A histidine on one helix of the target, an integrase family protein from Betaproteobacteria, stands out in a largely hydrophobic site: its ring offers both a packing surface and a hydrogen bond. The starting design, a 68-residue minibinder, lays its first helix across this ring and the nonpolar side chains nearby, while its second and third helices cover the adjoining surface. All structures and effects described here come from a predictive model, and none has been measured.

Target sequence: MSFGTPALTLRPAPLETLILPAELDGSAGSNRAVSVRPQIAAENDLDAIRAWLSRFVDTKTTFENYRKEAERLLLWAVVVLGKPLSSLTHEDCLRYQRFLADPQPATAWVAGGGRKHPRGDARWRPFYGPLSPSSQRQATVILNVMFSWLVQAGYLAGNPLSLSRQRARHVAPRITRYLEPSLWQEVKDYIAAMPRERPRDNAHAHRARWLFTLLYLGGLRIAEVGSNTMGQFFIRRDADASIRWWLAVRGKGGKERLVPATREMMMELSRYRKRLANSP

Starting binder: DPSNAEIFANFLYFFAKKLDEDPDQKNILKAFKKYLKEERKKSKSKEAKEFYKFFENITQSDIDMLNS

Predicted starting complex, target first:
């Protein structure tokens, strides 16, 4: 019964002609951002790369160099690792650096005689030879720019090239990464069904639901929910005159960040405040 | 036996209760991590063990953050 389409049956091809199966296109990549308001309309890794590259269309040399490095990494991830680009880990990226020094098998990756062929040519290959150490460093710089931008754009959860400790900038895995949308209602239903034999039991159940709201909808850390108050919400007028609710979250070092307070979050706050007024 | 949703609800309830008893964040996080570890050891399924372990790691990360 077991068989599959091994990644080795895929051959490197230019991005504009590349067709990826759903399991490799990054639509469900493990490093995809979850419960984030994306700033780009990208459903898969190719869309995300195209969105990033669109920023450089007026600078031909930059566009071509950036496309080259993004293309090489995406092709390597899919063909060699059998993973979408949005599932790459830091360890995968270290392995890629060794690949740059000697892309193998050469018949698939390196153009014969080191000659550059047109992108539609059957002889086209992603590489013209092994990369020098200088070229390897430049590739890493370019890919770091891409990954950082994709994080900022809300496509990726973290930059796999980052040297920052997981605890700080991986932004310790937030509960939202683990929670499916169905759990939002299921958890609330279980809390609502908890025994309420004593007045304190009722208060604890209502607080548990509010804490879950902060963690799930607000993306707060466990440490952050205890230090934030119901008075940390405020209204801000956007440049287009629209009005939006915000939650100010105080994090490490007293630094403040703003989290949008969705309609659903504000309804939960109202519900919690109402229950406090009615409880001992 | 309990589903992931029930497990999650139970430790949110535990956390809510601890905030009333002792609002010191470090004490609460340490007690919560101990609770999670004990529940993981009692769990039978791989899925439940992984769920508890995930939250143990998050809780430890937050403890480390408060110490830095």
């Amino acid at each position: 019964m077991s068989f599959g389409t091994p990644a080795l049956t895929l051959r490197p091809a230019p991005l504009e002609t590349l067709i990826l199966p759903a399991e490799l296109d990054g639509s469900a990549g493990s490093n995809r951002a979850v419960s984030v308001r994306p700033q780009i309309a990208a459903e898969n890794d190719l869309d995300a790369i195209r969105a990033w590259l669109s920023r450089f269309v007026d600078t031909k040399t930059t566009f071509e160099n950036y496309r080259k490095e993004a293309e090489r990494l995406l092709l390597w991830a899919v063909v060699v690792l059998g993973k979408p680009l949005s599932s790459l880990t830091h360890e995968d990226c270290l392995r890629y650096q060794r690949f740059l020094a000697d892309p193998q098998p050469a018949t698939a990756w390196v153009a014969g005689g080191g000659r550059k062929h047109p992108r539609g040519d059957a002889r086209w290959r992603p590489f013209y030879g092994p990369l020098s150490p200088s070229s390897q460093r430049q590739a890493t710089v370019i890919l770091n720019v891409m990954f950082s931008w994709l994080v900022q754009a809300g496509y990726l959860a973290g930059n796999p090239l980052s040297l920052s400790r997981q605890r700080a900038r991986h932004v310790a895995p937030r509960i939202t990464r683990y929670l499916e949308p169905s759990l939002w209602q299921e958890v609330k239903d279980y809390i609502a069904a908890m025994p309420r034999e004593r007045p304190r039991d009722n208060a604890h159940a209502h607080r548990a639901r509010w804490l879950f709201t902060l963690l799930y909808l607000g993306g707060l850390r466990i440490a952050e929910v205890g230090s934030n108050t119901m008075g940390q919400f405020f209204i801000r007028r956007d440049a287009d005159a629209s009005i939006r609710w915000w939650l100010a979250v105080r994090g490490k070092g007293g630094k403040e960040r703003l989290v949008p307070a969705t309609r659903e979050m504000m309804m939960e706050l109202s519900r919690y405040r109402k229950r406090l007024a009615n409880s001992p | 036996d309990p589903s992931n949703a029930e497990i999650f609800a139970n430790f949110l309830y535990f956390f809510a209760k601890k905030l009333d008893e002792d609002p010191d964040q470090k004490n609460i996080l340490k007690a919560f991590k101990k609770y999670l570890k004990e529940e993981r050891k009692k769990s039978k399924s791989k899925e439940a063990k992984e769920f508890y372990k995930f939250f143990e790691n998050i809780t430890q990360s937050d403890i480390d953050m408060l110490n830095s």

Residues numbered above 170, including that histidine, His204, belong to the target, and those up to 68 to the binder. Each variant is built on the reference, the best design so far, which at first is the starting binder.

By the model's reckoning, the Leu19Trp variant is a far weaker binder than the reference. Leu19, on helix 1, fits against target Arg207, Leu211 and Gly226, whereas the tryptophan variant cannot be placed reliably. The indole is probably too large for this niche.

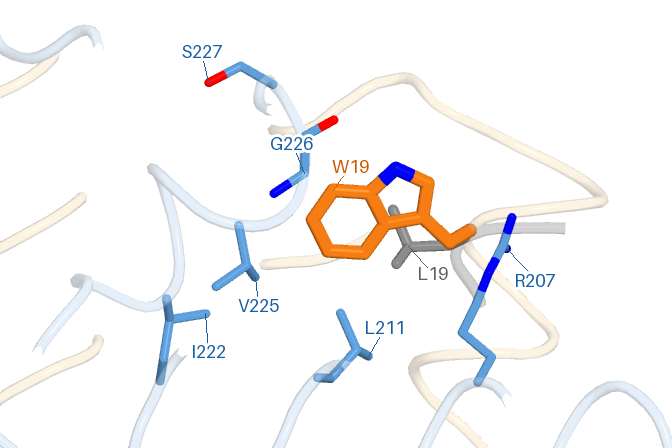
Leu19Trp overlaid on the reference pose near Arg207, Leu211 and Gly226, with the old side chain gray, the new one orange and target residues blue. Here and below, any dashes link polar atoms that lie close in one sampled model; the text follows the consensus of the predictions, so the two can differ.

Ala16Ser, on helix 1, is predicted to leave binding essentially unchanged. Alanine lies against His204, Arg207 and Ala208. Serine gives up Ala208 and hydrogen-bonds to His204 and Arg207, but binder Asp20 loses its own bond to His204, suggesting an even exchange. Alanine stays.

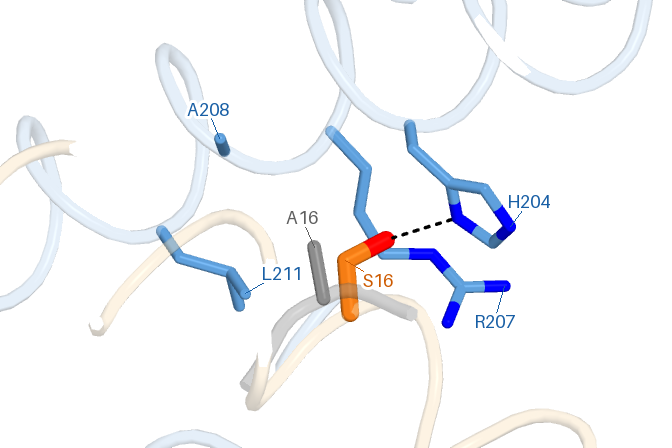
Ala16Ser beside target His204, Arg207 and Ala208.

The binder with Asp64Trp is expected to bind less avidly than the reference. Asp64, on helix 3, has no lasting target contact. Tryptophan reaches Leu215, but the binder shifts: Phe55 leaves Ile175, and Asp62 loses its hydrogen bonds to the backbone of Ile222 and Ala223. The new hydrophobic contact apparently costs more than it returns.

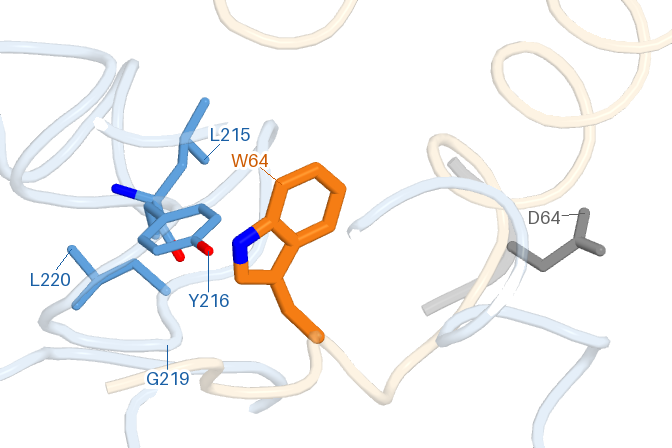
Asp64Trp near target Leu215 and Tyr216, with the reference overlaid on the variant's pose.

The Lys17Phe/Leu29Phe variant is computed to bind far worse. In the reference, Lys17 on helix 1 rests on His204, and Leu29 on helix 2 on Ile222. With both replaced, no dependable binding mode emerges. Either rigid ring might crowd the interface.

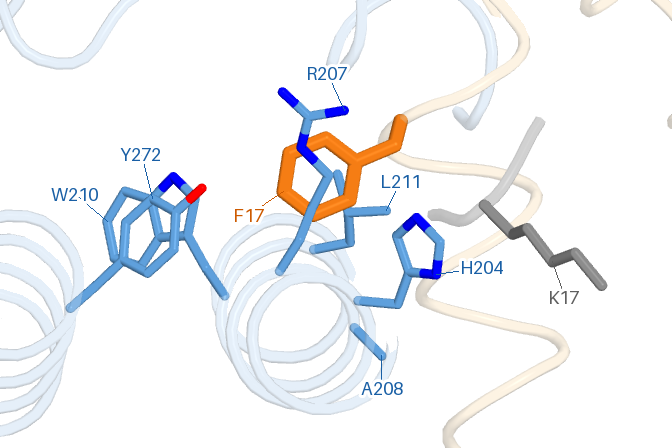
Lys17Phe overlaid on the reference pose near target His204, Arg207 and Trp210.

The model rates Ala9Arg/Asp20Thr a much weaker binder, and leaves its placement uncertain. On helix 1, Ala9 only grazes Val187, Tyr190, Ile191 and Met194, while Asp20 hydrogen-bonds to His204 and forms a salt bridge with Arg207. Arginine may force bulk and charge into a nonpolar space, and threonine cannot supply the salt bridge, but the two effects cannot be separated.

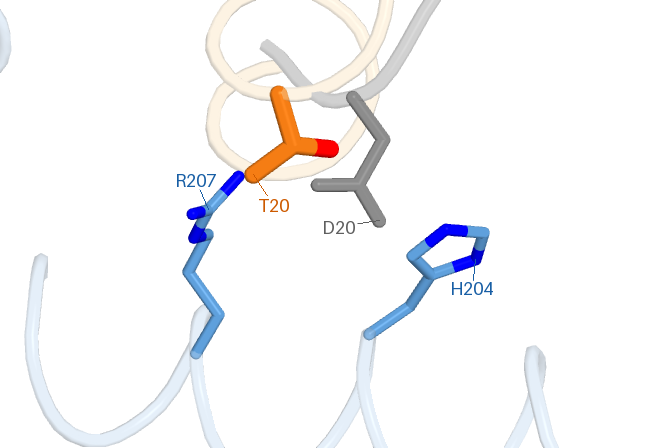
Asp20Thr overlaid on the reference pose beside target His204 and Arg207.

Against the reference, Asn10Val is predicted to make a far poorer binder, with no well-defined complex. Asn10 merely brushes Met194, so the contacts do not explain the loss. A β-branched side chain might disturb helix 1 or its packing within the binder.

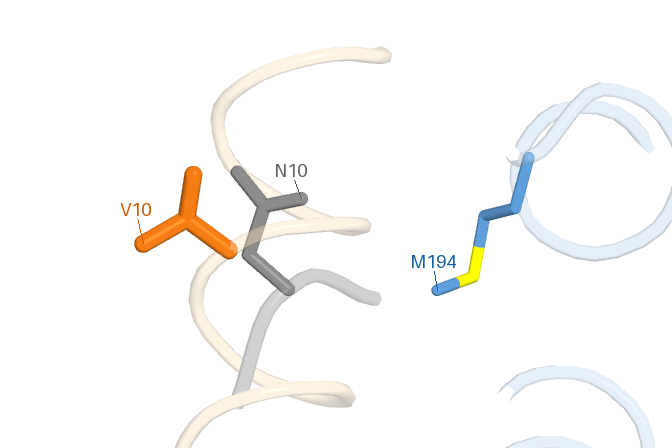
Asn10Val beside target Met194.

With Ala5Tyr/Asp62Val, the modelled binder should hold the target far less avidly. Ala5, on helix 1, nestles against Glu186, Val187 and Tyr190, and Asp62, on helix 3, bonds to the backbone of Ile222 and Ala223. The variant finds no convincing position. Tyrosine may not fit where a methyl group did, and valine's side chain cannot accept hydrogen bonds; either could be responsible.

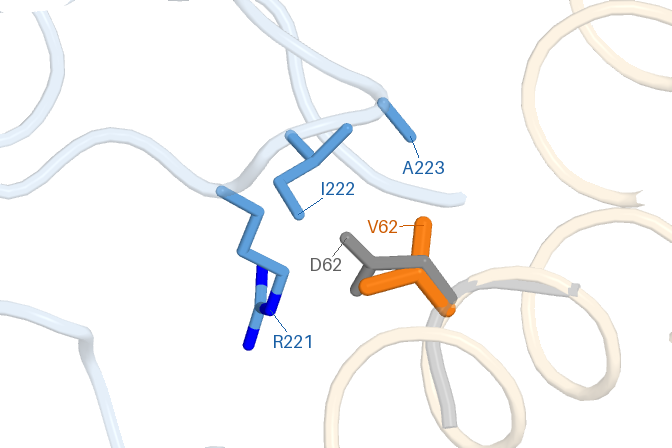
Asp62Val overlaid on the reference pose beside target Arg221, Ile222 and Ala223.

The Lys17His variant binds far worse in the prediction. Lysine lies along His204, whereas histidine yields no trustworthy arrangement of the two proteins. Together with the earlier phenylalanine, this suggests that a ring is a poor substitute for a flexible, positively charged chain here.

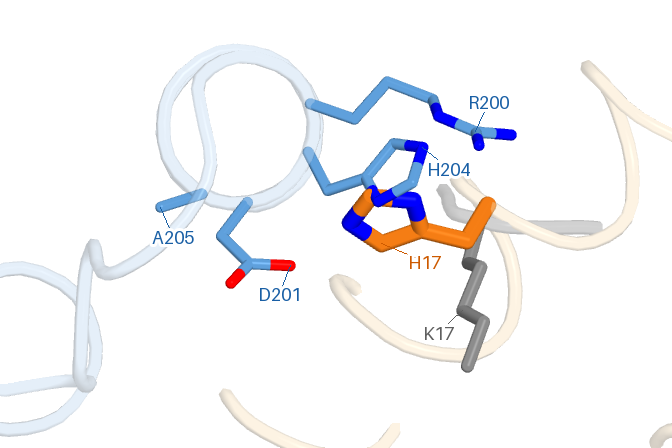
Lys17His overlaid on the reference pose near target Arg200, Asp201 and His204.

By the model's reckoning, Ile58Glu gives a stronger binder, which becomes the reference. On helix 3, isoleucine touches Pro173 and Ile175; glutamate instead forms a salt bridge with Arg221 in a target loop. Leu29 loses contact with Ile222, as does the Asp62 hydrogen bond. Matching the arginine's charge plausibly outweighs these losses.

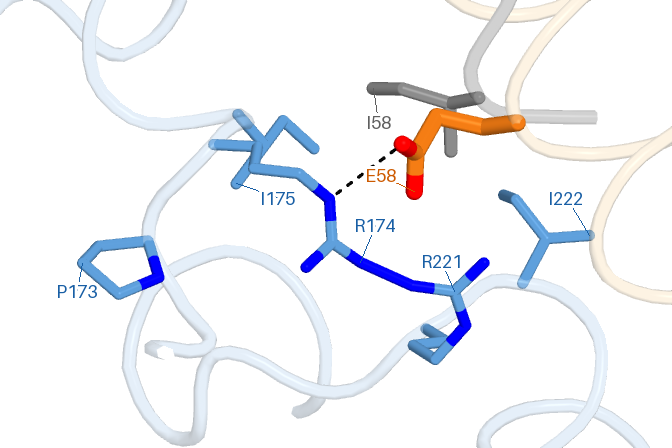
Ile58Glu among target Pro173, Ile175 and Arg221.

Phe32Leu/Phe54Ile is predicted to improve binding, and both substitutions are carried forward. On helix 2, Leu32 scarcely reaches Ile222, which phenylalanine pressed against. On helix 3, Ile54 keeps Tyr178 but relinquishes Arg174 and Ile175. Elsewhere, Phe15 gains Val225 and Asp62 regains the Ile222 backbone, while Phe51 leaves Tyr178 and the Glu58 salt bridge opens. Smaller side chains may let the helices settle better, though neither substitution can be credited alone.

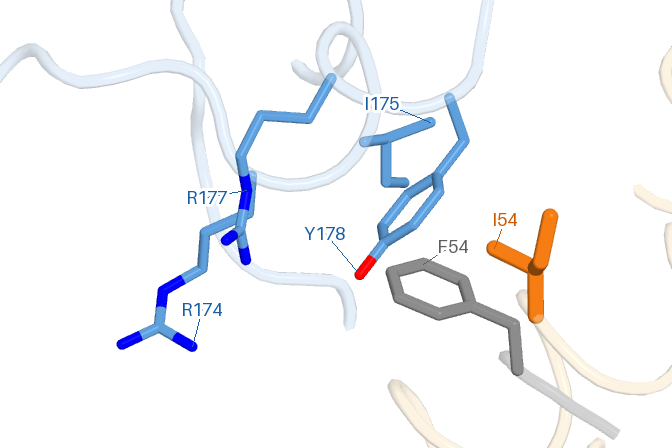
Phe54Ile beside target Arg174, Ile175 and Tyr178.

The binder with Phe8Met is expected to bind more avidly, and takes over as the reference. Phenylalanine, on helix 1, meets Ile175, Leu179, Val187 and Phe212. Methionine keeps Val187 and Phe212 and adds Leu215, while Ile54 picks up Ile175 and Glu58 pairs with Arg221 again. A flexible nonpolar chain seems to follow this pocket better than a flat ring.

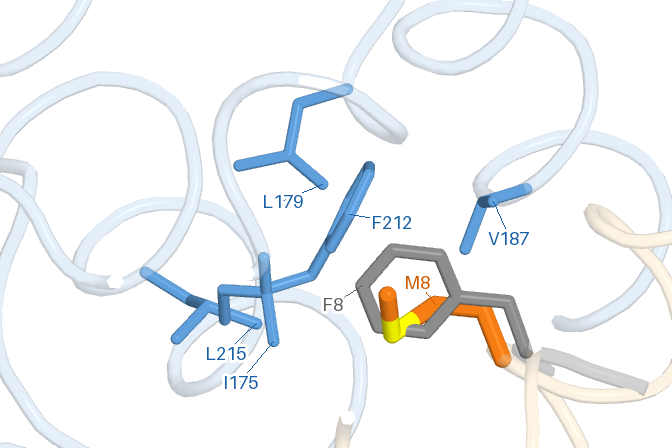
Phe8Met among target Val187, Phe212 and Leu215.

The Phe55Leu variant is computed to bind about as well as the reference and is not retained. Either side chain reaches Ile175 from helix 3, so aromaticity appears unnecessary. The Glu58 salt bridge is lost, perhaps offset by new contacts such as Phe11 with Ile222 and Met65 with Arg221.

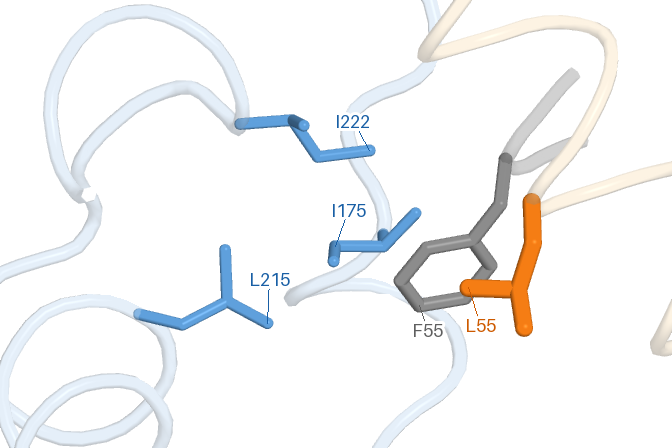
Phe55Leu near target Ile175, Leu215 and Ile222.

The model finds Tyr13Met/Ile54Gln about as good a binder as the reference, which stands. On helix 1, Met13 keeps tyrosine's packing against Met194, His204 and Ala205 and adds Ala208, but forfeits the hydrogen bond to Asp201. Gln54 leaves Ile175 and hydrogen-bonds to Tyr178. Glu58 also abandons Arg221, replacing Asp62 at the Ile222 backbone. Gains and losses may cancel.

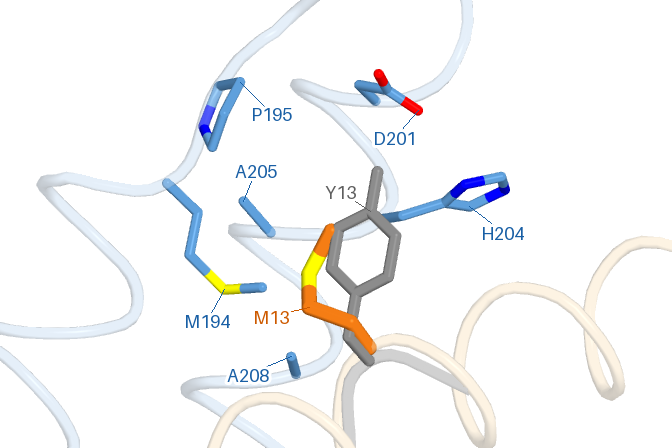
Tyr13Met among target Met194, Asp201, His204 and Ala208.

Against the reference, Leu29Pro is predicted to leave a poorer binder. Leu29 now rests on Ala223, whereas proline makes no persistent contact. Nearby Gln25 moves its hydrogen bond from the backbone of Ala223 to that of Gly226, Met8 loses Leu215, and Glu58 loses its salt bridge. Proline, lacking an amide hydrogen, probably distorts helix 2.

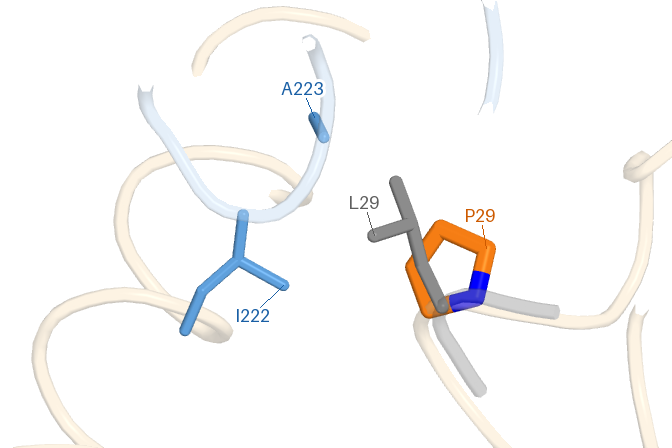
Leu29Pro beside target Ile222 and Ala223.

With Phe55Leu/Glu58Ala, the modelled binder should bind about as avidly as the reference, and neither substitution is kept. Leu55 again holds Ile175, and Phe11 gains Ile222. Glu58 in the reference touches Pro173, Ile175 and Ile222 and pairs with Arg221, while alanine only skims the isoleucines. Since Phe55Leu alone is neutral, the salt bridge looks dispensable here, and the earlier gain at position 58 may owe something to removing isoleucine.

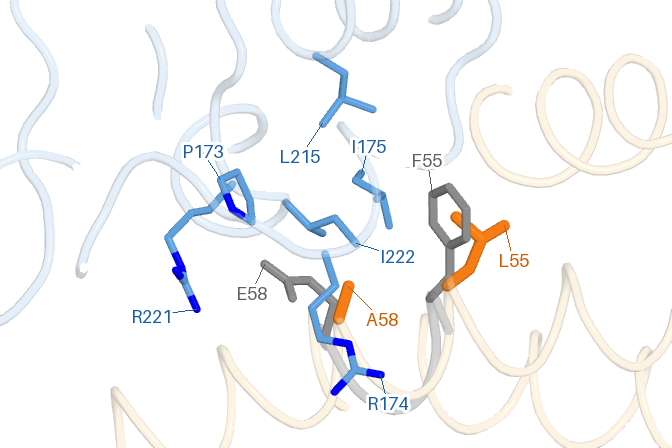
Phe55Leu/Glu58Ala near target Ile175, Arg221 and Ile222.

The Leu19Phe/Asp62Glu variant binds worse in the prediction. Phe19 keeps Arg207 and Gly226 but loses leucine's contact with Leu211. Glu62 preserves aspartate's salt bridge to Arg221 but not its bonds to the Ile222 and Ala223 backbone, and Glu58 and Ser61 lose their polar links to Arg221. Both replacements may be too large for their places, although their shares of the loss are unknown.

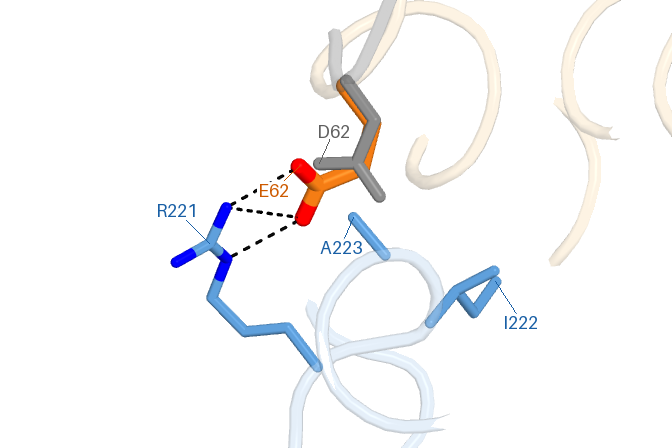
Asp62Glu beside target Arg221, Ile222 and Ala223.

The best design overall carries Phe8Met/Phe32Leu/Phe54Ile/Ile58Glu. Its interface is modelled with confidence, and it is predicted to bind far better than the starting design.

Final binder: DPSNAEIMANFLYFFAKKLDEDPDQKNILKALKKYLKEERKKSKSKEAKEFYKIFENETQSDIDMLNS

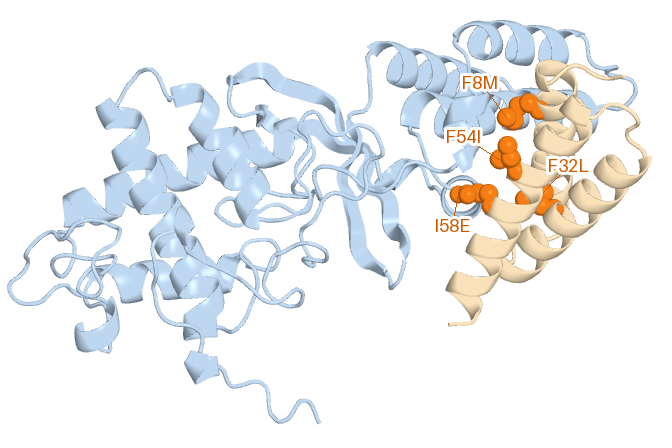
The final complex, with the target pale blue, the binder pale orange and the side chains that differ from the start as orange spheres.

For this target, the predictions favor a first helix that fits the hydrophobic surface closely: flexible Met8 against Val187, Phe212 and Leu215, and Leu12, Phe15 and Leu19 around Leu211. Small residues appear to suit positions 5, 9 and 16, while Tyr13, Lys17 and Asp20 surround His204. On helix 3, they favor a short carboxylate at 62 that meets both Arg221 and the adjoining backbone, a nonpolar residue at 55, and glutamate over isoleucine at 58, where alanine also seems tolerated. Leucine at 32 and isoleucine at 54 are preferred, as a pair, to phenylalanines. The predictions argue against rings at 17 and 19, valine at 10, proline at 29, and added bulk at 64 that shifts the binder away from its backbone hydrogen bonds with the target.